The target is a sulfotransferase domain-containing protein from Neobacillus sp. WH10.

Target sequence: MPEVPERVFNAMPDVKLIVLLRSPVDRAYSHYHHLKRRGVEKLTFEEAINQEGDGIFRKYNNRTYLARGKYVEQLKRWMNFFPKEQILIINSENYYHDPIKGLNQVCQFLDISEWNYKYTKNGSYRYPKMEKHMRERLIQYFKPYNEELEDYLGVKFNWDR

Starting minibinder: MPRRMRVVVYNLSTDEEINSRTLEPESDNEAAQWLIALLKELLDSGHEVFVVVRDELSRLRRR

Co-folded model of the target and the binder:
């Protein structure tokens, strides 16, 4: 049975794809707190990252905080079937900075006329700030993967600066 | 002629379908409002996703 990207291509080769990407450092921490709030994650963030880095099996979401932040592998699977002209990449940080511009890009990509609107952010910090040593560690961990992603896409995200 | 859009959201890491919805907006303004709400929900959820959009009218015209 073909994997999902090939199945989507075979069924709907002319679709438009929108990809929302966030700094993998911030993604990992947000994901951790999501699972912590649900009672699924029992470890501290550092313990969870250590276990994933050591290859220790975890029944739920095995190897998910680090592995899911390595975007280039997943994008290549989809872009093997869909040319970049059918794909819009949204940097979540830029979208939060200028959501009107981001929405206009999405609407133009989808052939939807621009809509004048007032955007209201509800976003606020919902959990403690990541400890500095963990943030620095994850920045270094993701750096080569982020560089490969940027080279593959031909763009800069300016994450974690 | 109403615009019909199929929207399917896939988890980038697992390829699992998170959500799907058919939209029949009466205007481009209504379509944009749906996209604002969807994008806000997805960004707030912390999921990295592919949002796959098929315009049903556009697909028919390609035949």
């Amino acid at each position: 049975m073909p994997e999902v990207p090939e199945r989507v291509f075979n069924a709907m080769p002319d679709v438009k794809l929108i990809v929302l990407l966030r700094s993998p450092v911030d993604r990992a921490y947000s994901h951790y707190h999501h699972l912590k709030r649900r009672g699924v994650e029992k470890l501290t963030f550092e313990e969870a990252i250590n276990q994933e880095g050591d290859g220790i099996f975890r029944k739920y979401n095995n190897r998910t905080y680090l592995a899911r932040g390595k975007y280039v592998e997943q994008l290549k699977r989809w872009m093997n079937f869909f040319p970049k002209e059918q794909i819009l990449i949204i940097n979540s940080e830029n979208y939060y900075h200028d959501p009107i511009k981001g929405l206009n890009q999405v609407c133009q990509f989808l052939d939807i006329s621009e809509w004048n609107y007032k955007y209201t952010k509800n976003g606020s910090y919902r959990y403690p700030k990541m400890e500095k040593h963990m943030r620095e560690r994850l920045i270094q961990y993701f750096k080569p993967y982020n560089e490969e992603l940027e080279d593959y896409l031909g763009v800069k995200f300016n994450w974690d600066r | 002629m109403p615009r019909r859009m199929r929207v399917v959201v896939y988890n980038l890491s697992t390829d699992e379908e998170i959500n799907s919805r058919t939209l029949e907006p009466e205007s481009d303004n209504e379509a944009a409002q749906w996209l604002i709400a969807l994008l806000k929900e997805l960004l707030d959820s912390g999921h990295e996703v592919f949002v796959v959009v098929r315009d049903e009218l556009s697909r028919l015209r390609r035949r």

All structures and outcomes here are computed predictions, not measurements, and real binding may differ.

## Candidate 1

Q: In the starting binder, our baseline, helical A32 touches target W115, loop residue E48 pairs with target R27 and touches Y71, and strand residue R54 contacts target M12 and V15. Is A32V with E48D and R54P a predicted gain, loss or neutral change?

A: A loss. V32 adds target C107 and I112, and D48 pairs with target R27 and R68, but P54 loses steady contact. Proline suits strands poorly, so it may be responsible.

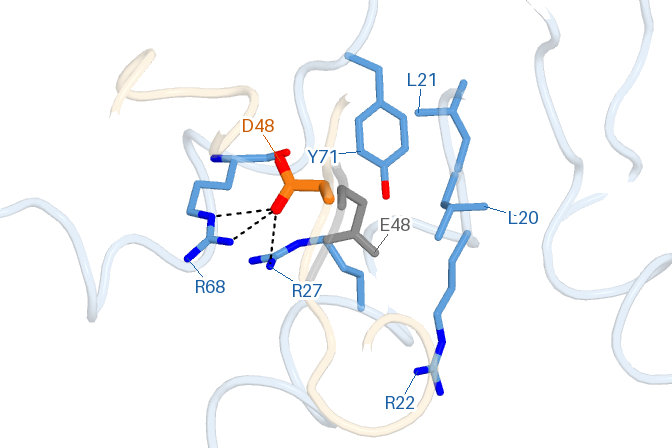
E48D near target R27, R68 and Y71, with the old side chain gray, the new one orange and target residues blue. Throughout, dashed lines are the polar contacts of just the one model drawn; the text counts only contacts that most of the models share.

## Candidate 2

Q: Binder R3 hydrogen-bonds to the backbone of target L110 and D111, M5 touches target I112, and V51 pairs backbones with target I18. Are R3K, M5I and V51S together predicted to harm or help?

A: Harm, apparently. All three contacts fade, as does binder V49's backbone bond to target L20. Serine favors strands less than valine and may loosen the pairing.

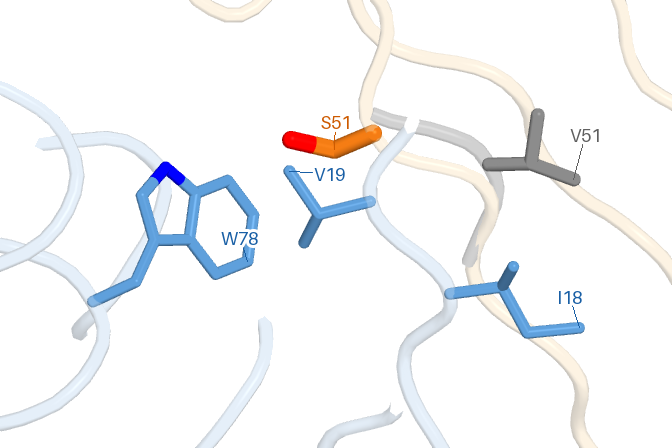
V51S near target I18, V19 and W78, with the old binder overlaid on the new pose.

## Candidate 3

Q: Binder S13 touches target R68; on the first helix, I36 contacts target L103, W115, Y117 and Y119, and L43 contacts target L20, S92 and Y95. After S13T, I36T and L43R, does predicted binding go down?

A: Yes, it does. T13 keeps its contact, T36 retains only target L103, and R43 bonds to target S92 but approaches the like-charged R22. Lost hydrophobic packing and repulsion may both contribute.

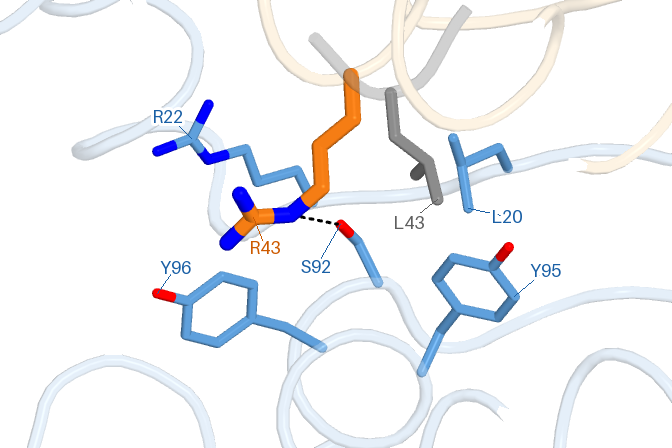
L43R near target L20, R22, S92 and Y95.

## Candidate 4

Q: Binder M5 and D28 touch target I112, D28 also hydrogen-bonds to target S113, and helical Q33 has no stable partner. Going by the prediction, would I regret ordering M5I, D28W and Q33W together?

A: Probably; binding is expected to worsen. W28 meets target I112 and W115, W33 lies against target Y117 to Y119, and I5 only grazes the target. The rings may not repay D28's lost hydrogen bonds.

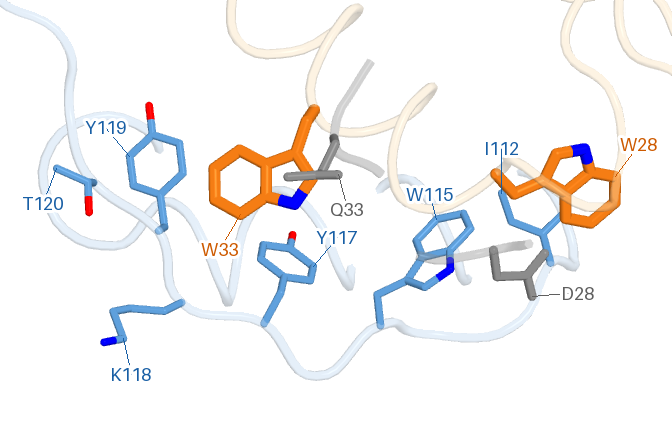
D28W and Q33W near target I112, W115 and Y117, with the old binder overlaid on the new pose.

## Candidate 5

Q: Binder E48 forms a salt bridge with target R27, V53 pairs backbones with target K16 and touches L110, and helical L57 has no lasting contact. What's the likely effect of E48P, V53I and L57R?

A: Likely a gain in binding, and all three enter the baseline. P48 rests against target R27 and Y71, I53 additionally reaches target I18, and R57 brushes target D111. A stiffer loop and fuller packing are plausible reasons, though neither is isolated.

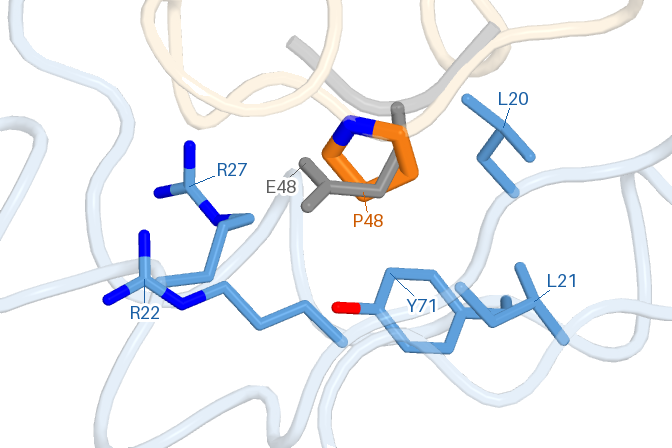
E48P near target R27 and Y71.

## Candidate 6

Q: In this baseline, binder K40, on the first helix, touches target Y119 and hydrogen-bonds to N122 and the T120 backbone. How would you characterise the predicted outcome of K40R?

A: Essentially unchanged binding. R40 keeps the bond to target T120 and leans on N122, so another long, positive donor seems to serve. K40 stays.

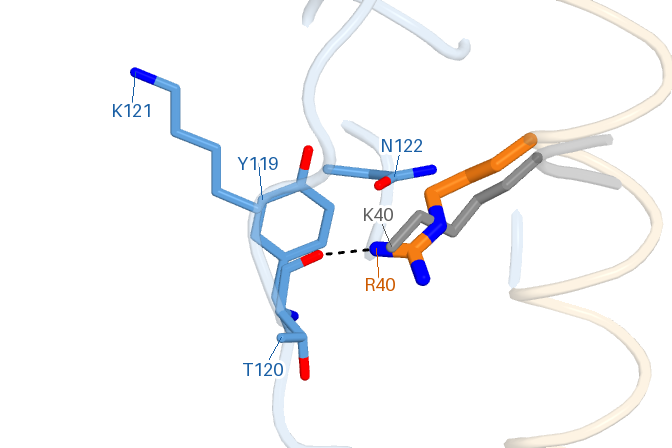
K40R near target Y119, T120 and N122.

## Candidate 7

Q: Binder loop residue G46 skims target R22, R27 and S30. Would you label G46A a predicted gain, loss or neutral change?

A: A loss. A46 touches target H31 and bonds through its backbone to R27, while contacts shift elsewhere. The loop may need glycine's conformational freedom.

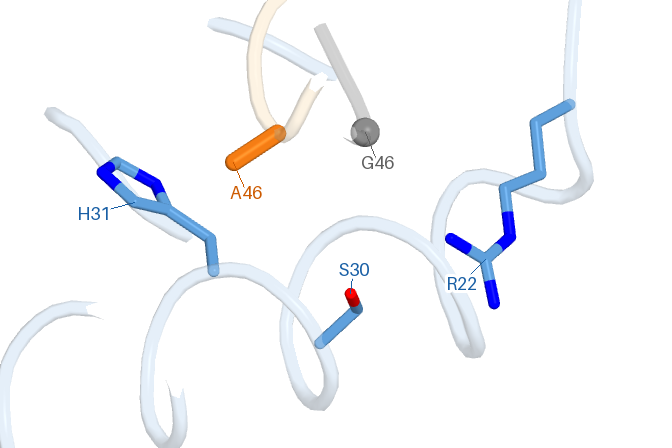
G46A near target R22, S30 and H31.

## Candidate 8

Q: Binder D44, on the first helix, only brushes target Y96. Is D44E predicted to be harmful or helpful?

A: Neither, apparently. E44 bonds to target Y96 through its backbone, so the longer side chain probably adds little. D44 stays.

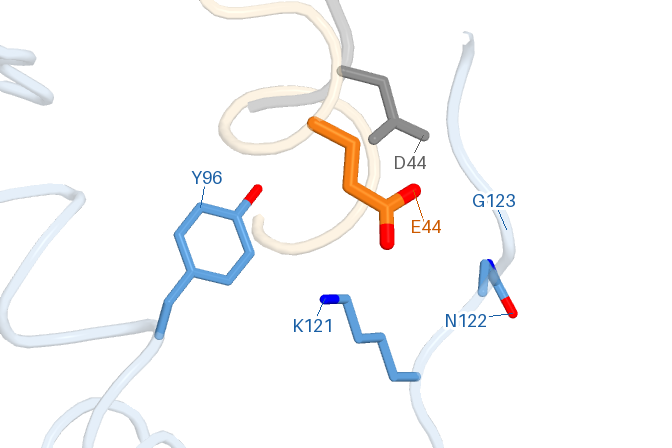
D44E near target Y96 and N122.

## Candidate 9

Q: Binder A31 touches target I112, P48 contacts target R27 and Y71, and I53 contacts target I18 and L110. Does predicted binding drop after A31F, P48L and I53V?

A: Yes, it drops. F31 makes only glancing contact, L48 adds target L21, and V53 loses target I18. This is consistent with P48 or I53 being useful, but the bulky F31 could also be responsible.

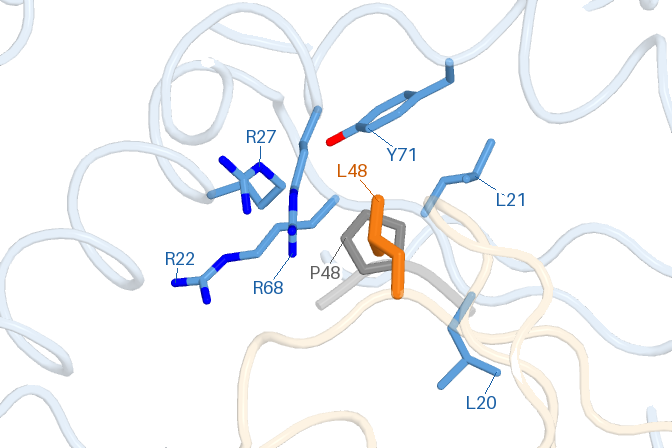
P48L near target L21, R27 and Y71.

## Candidate 10

Q: Binder R3 bonds to the target backbone at L110 and D111, loop residue L12 touches target Y71 and Q74, and helical L35 touches target L110. Would the prediction make me regret ordering R3Y, L12I and L35M?

A: Not really; expected binding holds, and the baseline stays. I12 keeps target Y71 and M35 keeps target L110. Y3 disengages, but binder R57 now bonds to the target L110 backbone, perhaps compensating.

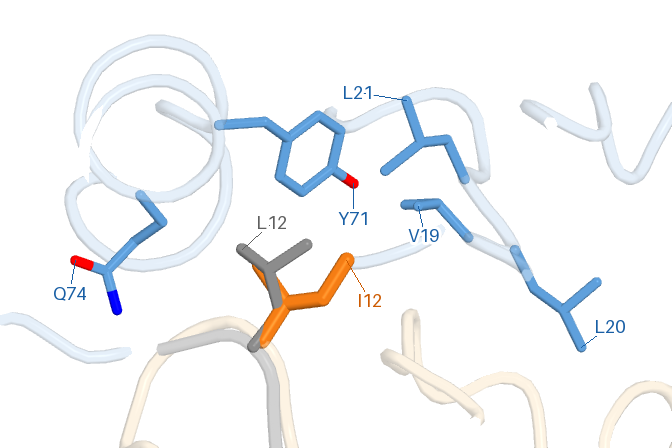
L12I near target Y71 and Q74.

## Candidate 11

Q: Binder L42, on the first helix, lies against target L20. What's the likely effect of L42T?

A: Likely a loss in binding. T42 still touches target L20, but a smaller, polar residue probably covers it less well and supports the helix less.

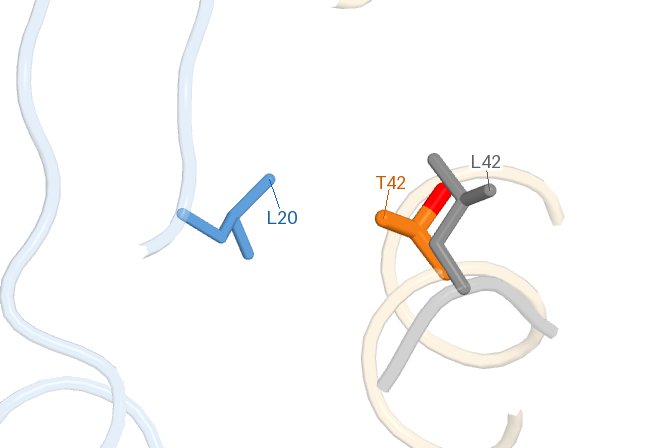
L42T beside target L20.

## Candidate 12

Q: Binder K40 touches target Y119 and hydrogen-bonds to T120 and N122. How would you characterise the predicted outcome of K40Y?

A: Impaired binding. Y40 spreads over target Y95, Y96, P99, Y119 and K121 but makes neither hydrogen bond. Since arginine was tolerated, a flexible, positive donor may matter more than contact area.

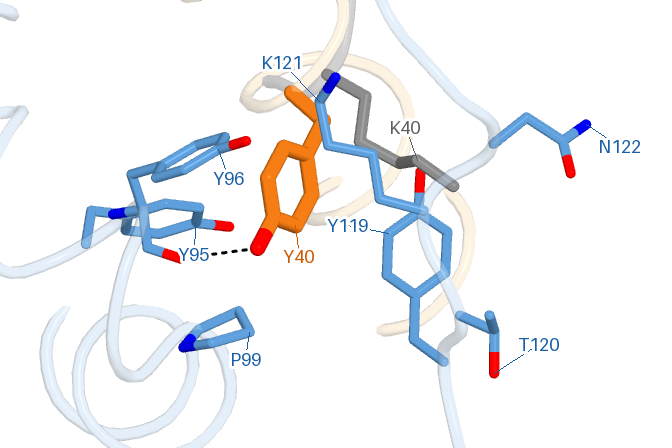
K40Y near target Y95, Y96, Y119 and K121.

## Candidate 13

Q: Binder strand residue Y10 covers target V4, V8 and W78; loop residue D15 pairs with target R77 and bonds to W78; K40 bonds to target T120 and N122. Is Y10M with D15Q and K40I a predicted gain, loss or neutral change?

A: A loss. M10 keeps only target W78, Q15 trades the salt bridge for a hydrogen bond to target Q74, and I40 packs without hydrogen bonding. Any of these could be costly.

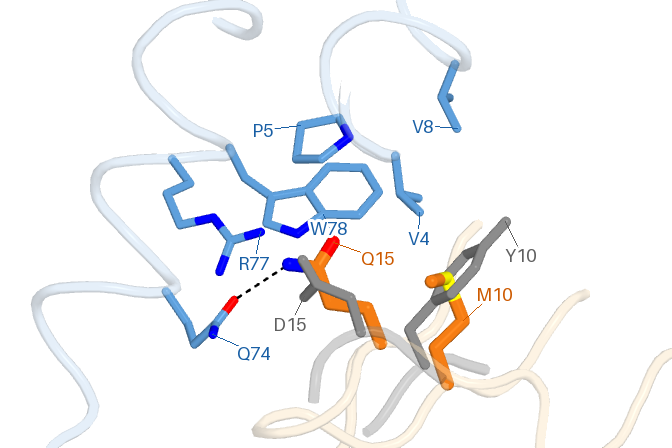
D15Q and Y10M near target V4, V8, R77 and W78.

## Candidate 14

Q: Binder S13 touches target R68, L35 touches target L110, and R54 contacts target M12 and V15 while pairing with D14. Are S13L, L35I and R54Y together predicted to harm or help?

A: Neither, apparently, so the baseline stays. L13 and I35 keep their partners. Y54 gives up the salt bridge but adds target V8, perhaps an even trade.

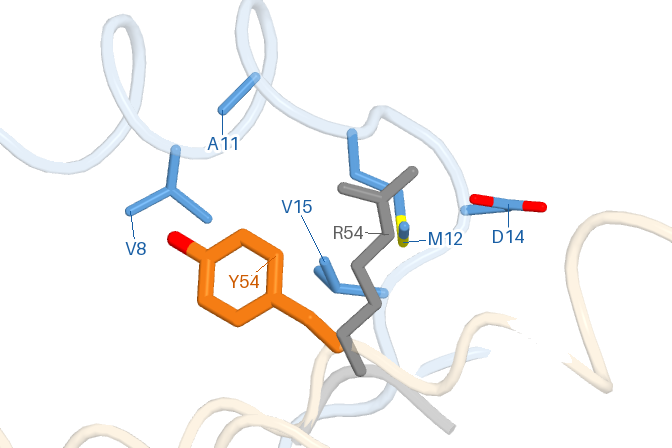
R54Y near target V8, M12, D14 and V15.

## Candidate 15

Q: Binder Y10 covers target V4, V8 and W78, L12 touches target Y71 and Q74, and A31 touches target I112. After Y10L, L12M and A31E, does predicted binding fall?

A: Yes, it falls. L10 holds only target W78, M12 on the binder exchanges target Y71 for L21, and E31 loses contact. Reduced hydrophobic coverage is a plausible cause.

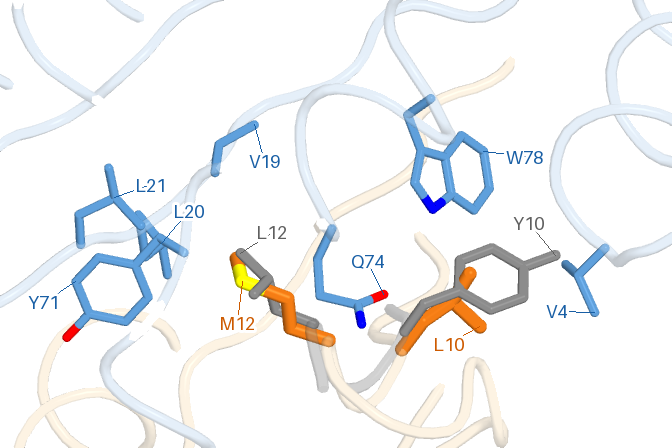
L12M and Y10L near target V4, L21, Y71 and W78.

## Candidate 16

Q: Near the binder's N-terminus, R3 bonds to the backbone of target L110 and D111. On predicted binding, would I regret ordering R3V?

A: Probably; it gets worse. Valine's side chain cannot hydrogen-bond, and the contact disappears. Unlike with R3Y, binder R57 does not step in, which may explain the difference.

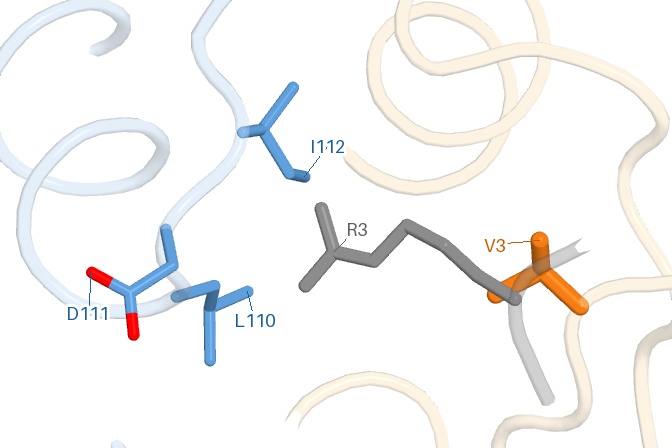
R3V near target L110, D111 and I112.

## Candidate 17

Q: Binder Y10 covers target V4, V8 and W78, D15 pairs with target R77, and D28 bonds to the backbone of target S113 and E114. What's the likely effect of Y10K, D15N and D28S?

A: Likely a large loss in binding. K10 keeps only target W78, N15 lacks the salt bridge, and S28 hardly reaches the target. Weakening these anchors together probably compounds the cost.

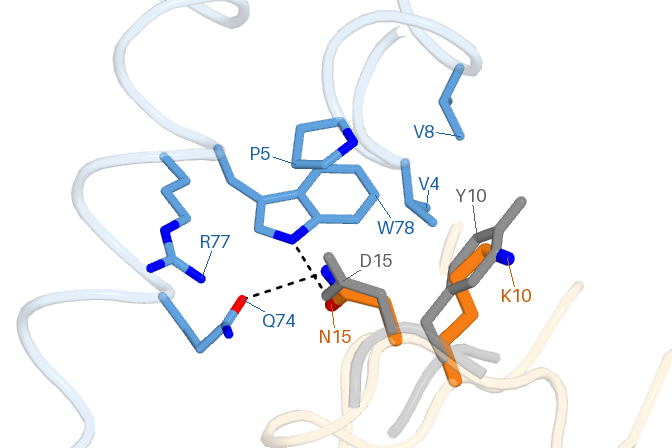
D15N and Y10K near target V4, V8, R77 and W78.

## Candidate 18

Q: Binder H47, in the loop before the third strand, has no stable target partner. How would you characterise the predicted outcome of H47E?

A: Improved binding, and E47 joins the baseline. It forms a salt bridge with target R27, while binder G46 bonds to target R22 and P48 reaches target L21. It plausibly restores the charge pairing surrendered with E48P.

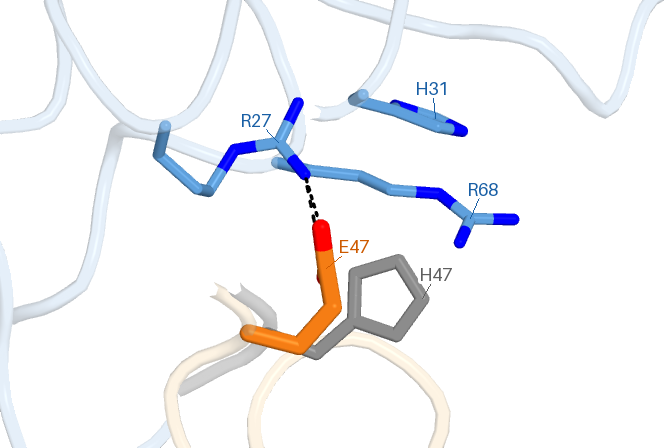
H47E near target R27, H31 and R68.

## Candidate 19

Q: Binder S58, on the second helix, makes no lasting target contact. Is S58F a predicted gain, loss or neutral change?

A: Neutral, so S58 stays. F58 settles against target K16 and L110, but this apparently peripheral packing adds little.

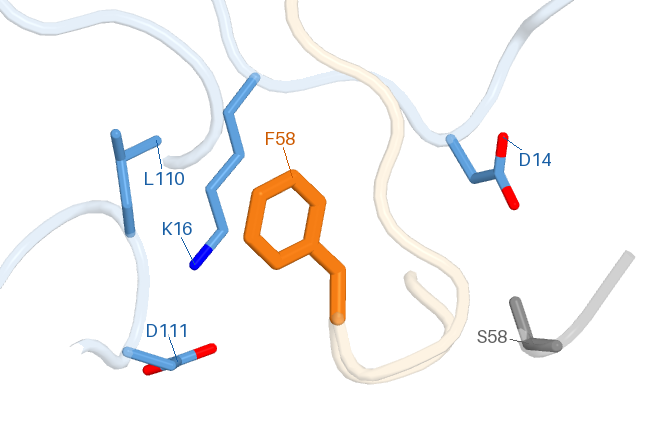
S58F near target K16 and L110, with the old binder overlaid on the new pose.

## What the predictions favor

The best design is candidate 18, carrying H47E, E48P, V53I and L57R. Its modelled interface is confident, and it is predicted to bind far better than the start.

Final sequence: MPRRMRVVVYNLSTDEEINSRTLEPESDNEAAQWLIALLKELLDSGEPVFVVIRDERSRLRRR

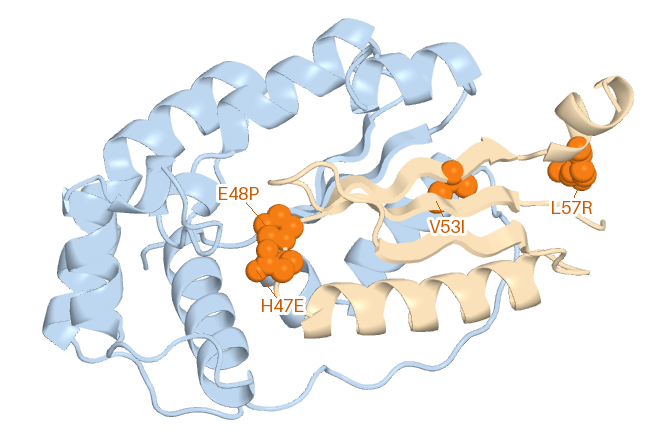
The final complex, with the target pale blue, the binder pale orange and side chains that differ from the start as orange spheres.

The predictions favor a hydrophobic binder strand, V49 to I53, pairing backbones with target K16, I18 and L20. Beside it, binder helix residues L35, I36, L39, L42 and L43 offer nonpolar side chains to target L110, L103, V106, L20 and Y95. The connecting loop does best with glycine at 46, an acid at 47 facing target R27, and proline at 48.

Around these, the predictions favor binder Y10 over target V4, V8 and W78, D15 against target R77, D28 bonding near target S113, R3 reaching the target L110 backbone, and lysine or arginine at binder position 40. Support for Y10, D15, D28, P48 and I53 comes only from combined substitutions.

They disfavor polar replacements on the helix's hydrophobic face, proline or serine in the pairing strand, and bulky rings that displace hydrogen bonds. Extra contact alone does not promise better predicted binding.